# Reshaping a minibinder against a VRR-NUC domain protein

Our starting design was a 64-residue, three-helix minibinder that lay across two patches of its target, a VRR-NUC domain-containing protein from Bacteroidales. Nothing here was measured: structures and binding effects alike were computational predictions.

The target: MRVLQAIREGRDPKTVKRPKRDPSEGPTESQIQQSCIKWFQMQHRALWEDGVLFHIANEGIRLGGQGGRIKREGIVKGVADLCLAIPRHGYGALYIEMKRPGCYQQPEQKTWQKNIERHGNKYVVCKSLDEFMVTINRYLAQ

The starting binder: SYEAERKLFRQIMSLLAAMSPREARRLFEDVMFELMEEGASEEQIKFMDELHEAYRELMRRKAQ

A model of the two together, with the target as the first chain:
């Protein structure tokens, strides 16, 4: 709680030292996604407990031969990171691709986006906790 | 306490207002993450919601 403590004490939060990570890189995509999930667990506890927001396990365990078996089990290229399986606003579900700021979808992700949008779903790219919070709250609103 | 909470809110918003949009985004995310680590009480969730709404309004003004 070093940033908040500095603020409470009237110290500049930029002076807070952090455990070593390359500070010039900022948070990874995984770190942004983890913050988003933690926020959803807090803010939308009942929905989280119902399992309607989930990480789409579309990255197979990478070992020899396993890539072929995972494909036969229905892995699809370009699938988003998260699904919120609640119909709203005429959409069947919401799919969210997580990215760092300044990073973009891969071609397979753009193709998959177009395909599922054509089938009546909503797809959003989120590059920050703020964008994720807005996306979820707007989608869940009446 | 309510007084401490209002002081913290004002301190955070004052800092955010004085920063570039990039710096403000980073600070907001650090603050939100640390608030989430402190717990999930009803009061904390309301504070985070209020802070997020104020942050969004501030960022909209910075973009003008």
């Amino acid at each position: 709680m070093r940033v908040l403590q500095a603020i409470r004490e009237g110290r500049d939060p930029k002076t807070v030292k952090r455990p070593k990570r390359d500070p010039s890189e900022g948070p990874t995509e995984s770190q942004i996604q983890q913050s988003c999930i933690k926020w959803f667990q807090m803010q939308h506890r009942a929905l989280w407990e119902d399992g309607v927001l989930f990480h789409i396990a579309n990255e197979g365990i990478r070992l020899g031969g396993q890539g072929g078996r995972i494909k036969r089990e229905g892995i699809v290229k370009g699938v988003a990171d998260l699904c919120l399986a609640i119909p709203r606003h005429g959409y069947g579900a919401l799919y969210i691709e997580m990215k760092r700021p300044g990073c973009y979808q891969q071609p397979e992700q753009k193709t998959w986006q177009k395909n599922i949008e054509r089938h009546g779903n909503k797809y959003v790219v989120c590059k920050s906790l703020d964008e994720f919070m807005v996306t979820i709250n707007r989608y869940l609103a009446q | 306490s309510y007084e401490a909470e209002r002081k913290l809110f004002r301190q955070i918003m004052s800092l955010l207002a004085a920063m570039s949009p990039r710096e403000a985004r980073r600070l907001f995310e650090d603050v939100m993450f640390e608030l989430m680590e402190e717990g999930a009480s009803e009061e904390q969730i309301k504070f985070m919601d209020e802070l997020h709404e104020a942050y969004r309004e501030l960022m909209r003004r910075k973009a003008q």

On one side, binder helices 1 and 2 cradled the target's N-terminal Val3, Leu4 and Ile7. On the other, helices 2 and 3 covered a patch around target Trp39, Met42, Leu129, Asp130 and Met133. In each round, a script made swaps in the current lead, the best design so far.

## Round 1

With Ile45 to Trp and His52 to Ile, engagement with the target likely faded sharply. Ile45 had rested against target Met42, while His52 had hydrogen-bonded to target Asp130, something isoleucine's side chain cannot do. The variant could not be placed reliably, so its contacts were unknown.

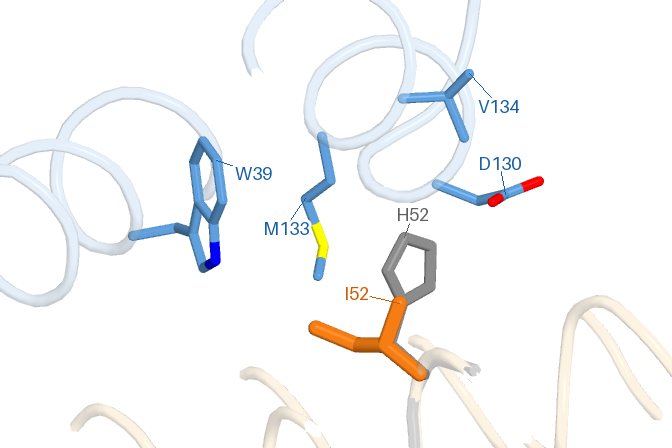
His52 to Ile, overlaid on the earlier pose near target Asp130 and Met133, with the old side chain gray, the new orange and target residues blue. Here and below, any dashes link polar atoms that lie close in one sampled model; the discussion ignores those that don't recur across predictions.

## Round 2

When Ile12 to Trp and Asp30 to Glu were introduced, predicted binding was greatly weakened. Ile12 had touched target Ile7, and Asp30 had formed a salt bridge with target Arg18. No dependable arrangement emerged; perhaps the larger side chains did not fit.

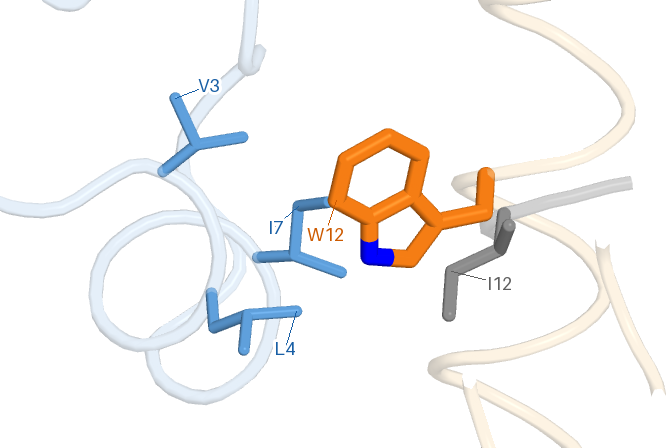
Ile12 to Trp, beside target Val3, Leu4 and Ile7.

## Round 3

Next came Leu27 to Pro and Glu29 to Arg, and the computed effect was highly unfavorable. Leu27 had leaned on target Pro13, whereas Glu29 had hardly reached the target. The new placement was uncertain, but proline plausibly disrupted helix 2.

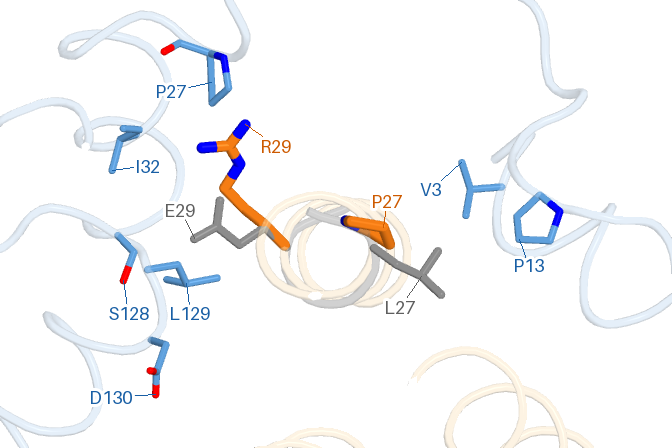
Leu27 to Pro and Glu29 to Arg, overlaid on the earlier pose near target Pro13 and Leu129.

## Round 4

For Met36 to Ser with His52 to Ile, the predicted verdict was much worse. Met36 had nestled among target Ser35, Lys38, Trp39 and Met42, a space serine was probably too small to fill. Without a trustworthy structure, that could not be separated from losing His52.

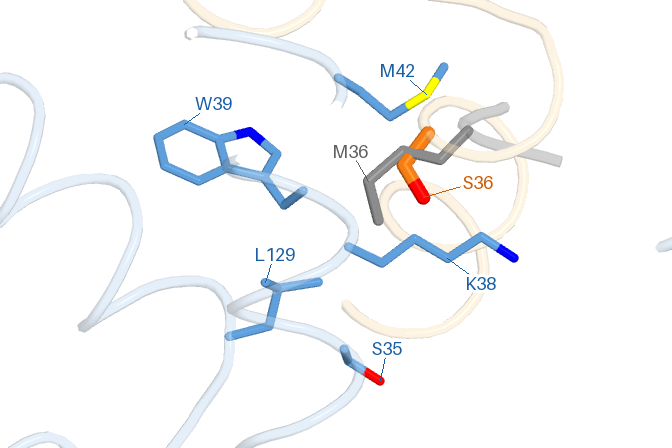
Met36 to Ser, among target Ser35, Lys38, Trp39 and Met42.

## Round 5

Following Leu8 to Val and Val31 to Trp, the complex showed severely impaired modelled binding. Both original residues had contacted target Leu4. Shrinking one and enlarging the other may have spoiled that fit, although the variant's position remained unresolved.

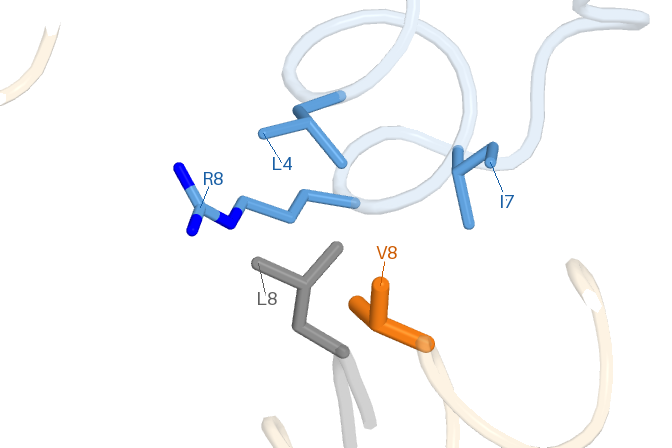
Leu8 to Val, facing target Leu4, Ile7 and Arg8.

## Round 6

The variant with Leu15 to Asn and Phe28 to Trp was expected to bind more strongly, and became the current lead. Phe28 had only grazed target Asp130, but the broader tryptophan ring lay against Leu129, Asp130 and Met133. Asn15 kept contact with target Pro13 and gave up Ile7. The ring's added coverage seemed the likelier cause, though neither swap was tested alone.

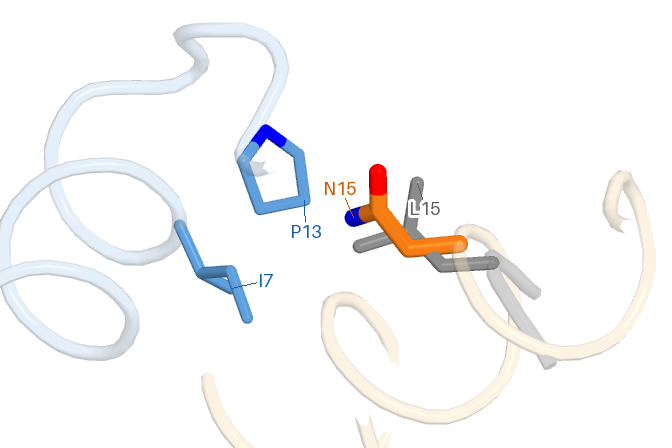
Leu15 to Asn, near target Ile7 and Pro13.

## Round 7

With Gln11 to Arg and Asp49 to Asn, engagement likely remained steady, and the lead stayed. Arg11 kept glutamine's hydrogen bond to the backbone of target Ile7 and added one to that of Arg8. Position 49 lost its hydrogen bond to target Gln43, so gain and loss may have cancelled.

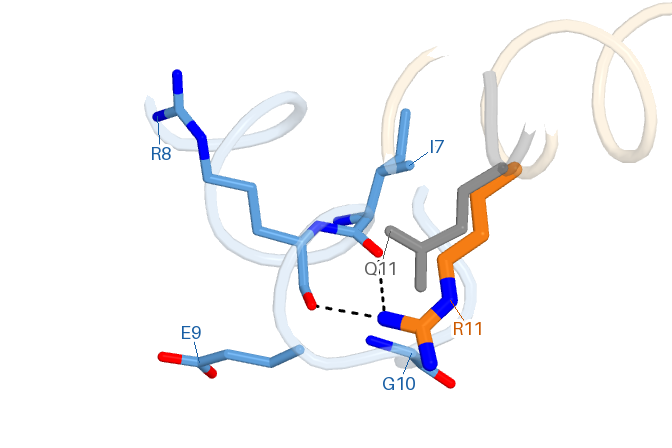
Gln11 to Arg, alongside target Ile7 through Gly10.

## Round 8

When Arg22 to Lys and Glu29 to Phe entered the current lead, predicted binding weakened. Both old residues had been peripheral. Lys22 made no lasting contact, while Phe29 reached target Pro27, Ile32 and Ser35. These contacts did not explain the decline.

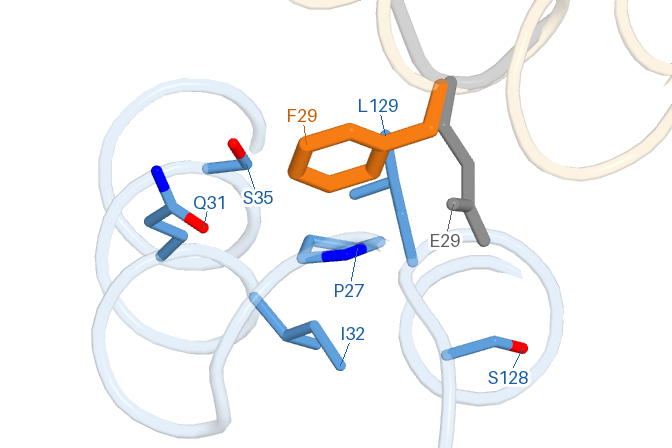
Glu29 to Phe, near target Pro27, Ile32 and Ser35.

## Round 9

The computed effect of Gln11 to Gly and Glu34 to Phe was strongly unfavorable. Glu34 had hydrogen-bonded to the backbone of target Val3 and Leu4, at a helix start, where exposed amides suit a carboxylate. Phenylalanine kept the packing without those bonds, and glycine lost the bond to target Ile7. Either loss could have mattered.

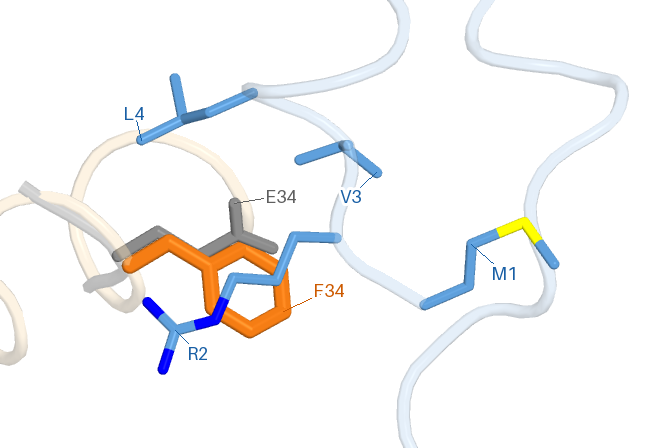
Glu34 to Phe, beside target Met1 through Leu4.

## Round 10

For Trp28 to Met and Met36 to Asp, the modelled verdict was far worse. The swaps removed the ring covering target Leu129 and Met133 and put a charge where methionine had met target Trp39 and Met42. Burying that charge would probably be costly, but no reliable structure showed it.

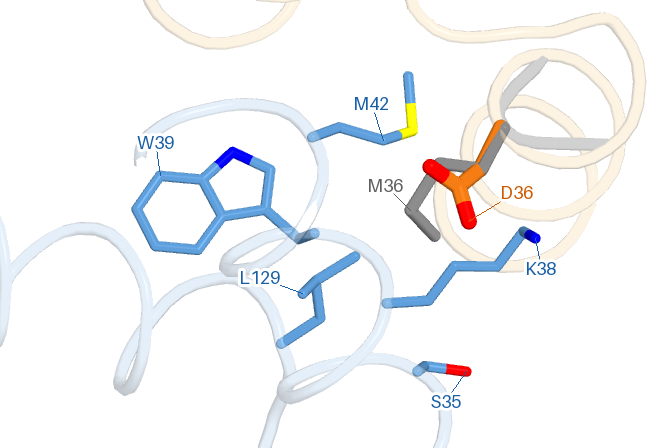
Met36 to Asp, overlaid on the earlier pose near target Trp39 and Met42.

## Round 11

Following Leu27 to Tyr and Glu38 to Trp, predicted binding was badly impaired. Tyr27 retained leucine's partners, while Trp38 traded a salt bridge with target Arg8 for packing against Leu4 and Arg8. Binder Leu8 shifted off those residues and Gln11 lost its hydrogen bond, suggesting that added bulk disturbed its neighbors.

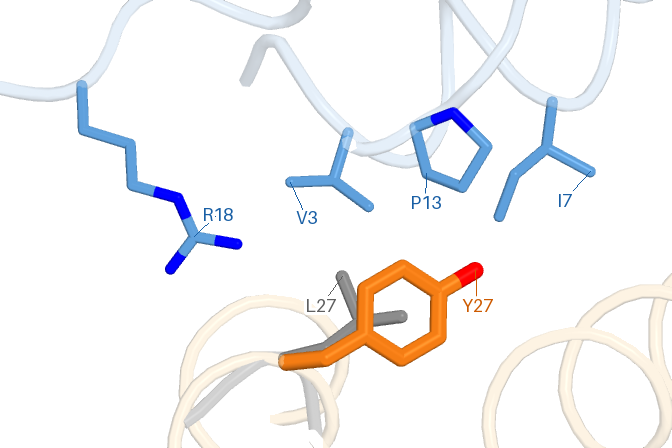
Leu27 to Tyr, near target Val3 and Pro13.

## Round 12

The variant with Gln11 to Tyr and Val31 to Leu was expected to bind far more weakly. Gln11 had bonded to the backbone of target Ile7, and Val31 had sat against target Leu4. Crowding was possible, but the variant's placement was too doubtful to tell.

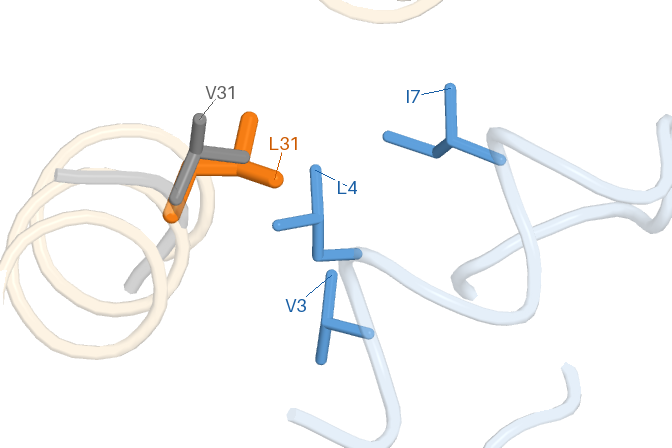
Val31 to Leu, facing target Val3, Leu4 and Ile7.

## Round 13

With Glu29 to Gln and Ile45 to Glu, engagement likely faded. Gln29 gained target Leu129, but charged Glu45 gave up isoleucine's contact with target Met42. Binder Met32 also left target Leu129 and Met133. These hydrophobic losses apparently outweighed new contacts from binder Arg26 and Phe33.

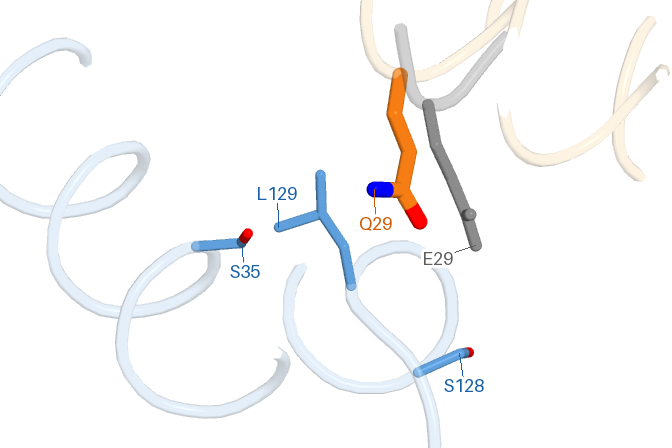
Glu29 to Gln, near target Ser35, Ser128 and Leu129.

## Round 14

When Glu34 to Arg and Asp49 to Glu were introduced, computed binding weakened greatly. Arg34 touched target Met1 and Leu4 but lacked glutamate's backbone hydrogen bonds, and its positive charge presumably suited that helix start poorly. Position 49 also lost its bond to target Gln43.

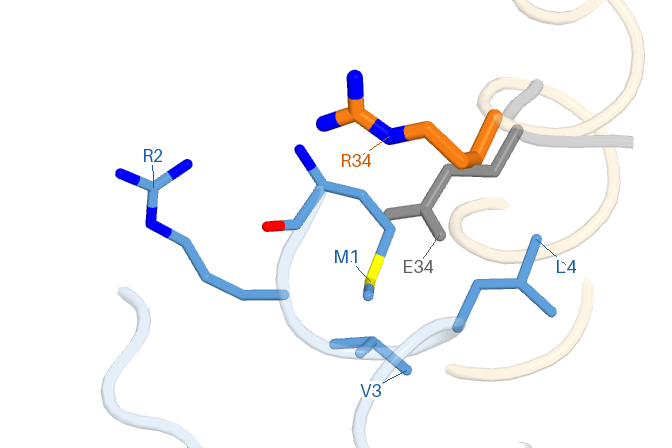
Glu34 to Arg, beside target Met1 through Leu4.

## Round 15

Then came Arg25 to Phe and Glu34 to Asp, with an unfavorable predicted effect. Phe25 found new partners in target Pro101 and Ser128. Asp34 preserved the backbone bonds and added a salt bridge to target Arg18, but stopped packing against Val3, while binder Val31 lost target Leu4. The shorter acid may have shifted the fit.

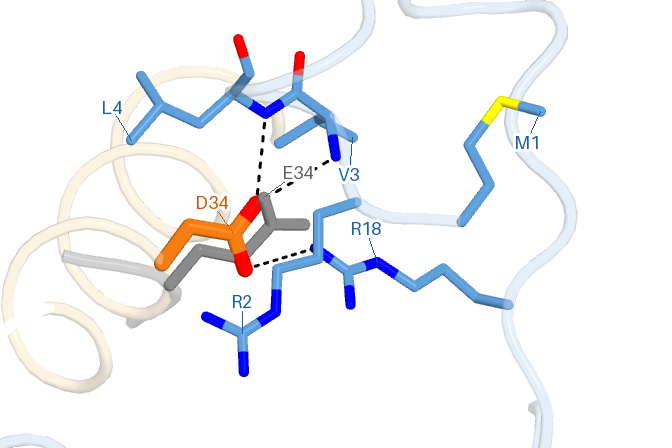
Glu34 to Asp, near target Val3, Leu4 and Arg18.

## Round 16

For Asn15 to Val and Arg56 to Lys, the computed verdict was much worse. Asn15 had touched target Pro13, and Arg56 had paired with target Asp130 while resting on Val134. Lysine kept the charge but lacked arginine's flat, forked tip. With no credible placement, the cause stayed open.

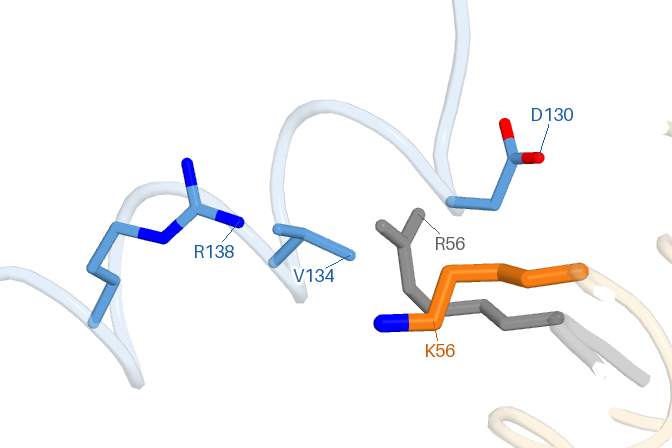
Arg56 to Lys, near target Asp130, Val134 and Arg138.

## Round 17

Following Gln11 to Arg and Phe33 to Val, the complex showed improved predicted binding, and both swaps joined the lead. Arg11 again added a backbone bond to target Arg8, and binder Leu8 regained target Ile7. Val33, like phenylalanine, merely brushed target Ser35. Because Arg11 had brought no net gain in round 7, the accompanying swap seemed to matter.

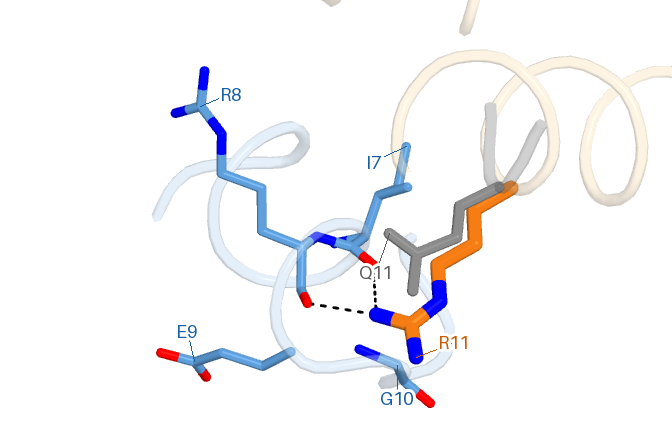
Gln11 to Arg, beside target Ile7 and Arg8.

## Round 18

The variant with Glu29 to Phe and Asp49 to Asn was expected to bind more strongly, and became the current lead. Where glutamate had skimmed the surface, Phe29 settled among target Pro27, Ile32, Ser35 and Leu129, a largely nonpolar setting suited to a ring. That plausibly outweighed position 49's lost bond to target Gln43. Compared with round 8, the ring also reached Leu129, but both the background and the partner swap differed.

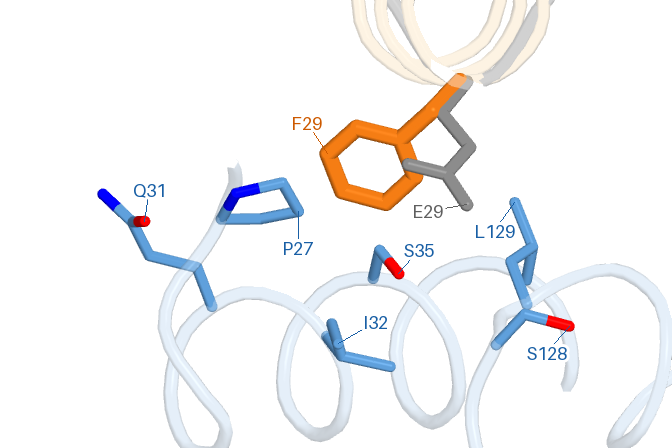
Glu29 to Phe, among target Pro27, Ile32, Ser35 and Leu129.

## Round 19

With Glu34 to Arg and Leu35 to Phe, engagement likely faded. Phe35 kept leucine's contact with target Leu4, but Arg34 again forfeited the backbone hydrogen bonds, probably the larger cost. Binder Arg26 also withdrew from target Gly26 and Pro27.

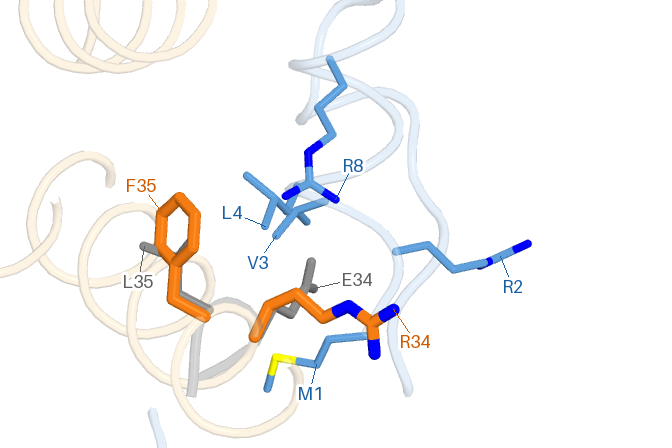
Glu34 to Arg and Leu35 to Phe, near target Val3, Leu4 and Arg8.

## What this target wanted

The best design came from round 18 and was predicted to bind far better than the start. It carried Gln11 to Arg, Leu15 to Asn, Phe28 to Trp, Glu29 to Phe, Phe33 to Val and Asp49 to Asn.

Its sequence: SYEAERKLFRRIMSNLAAMSPREARRLWFDVMVELMEEGASEEQIKFMNELHEAYRELMRRKAQ

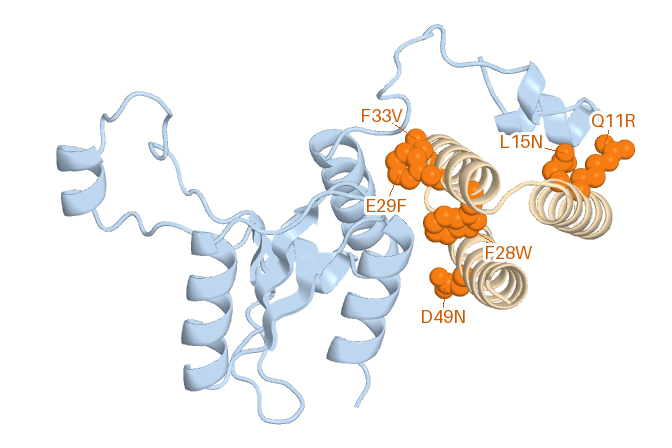
The final complex, with the target pale blue, the binder pale orange and side chains changed from the start as orange spheres.

Swaps always came in pairs, so lessons about single positions remained inferences. At the target's N-terminal helix, the predictions favored moderate-sized aliphatic residues at binder positions 8, 12, 27, 31 and 35. Polar groups held that helix's ends: binder Glu34 at its start, and Arg11 and Glu38 around target Arg8.

On the second patch, they favored aromatic Trp28 and, in the final background, Phe29, supported by hydrophobic Met32, Met36 and Ile45. Binder His52 and Arg56 supplied polar partners for target Asp130.

The predictions argued against replacing Glu34, even with aspartate, crowding the target's N-terminal helix with large rings, putting proline in helix 2, or placing polar or charged side chains at positions 36 and 45, opposite target Met42.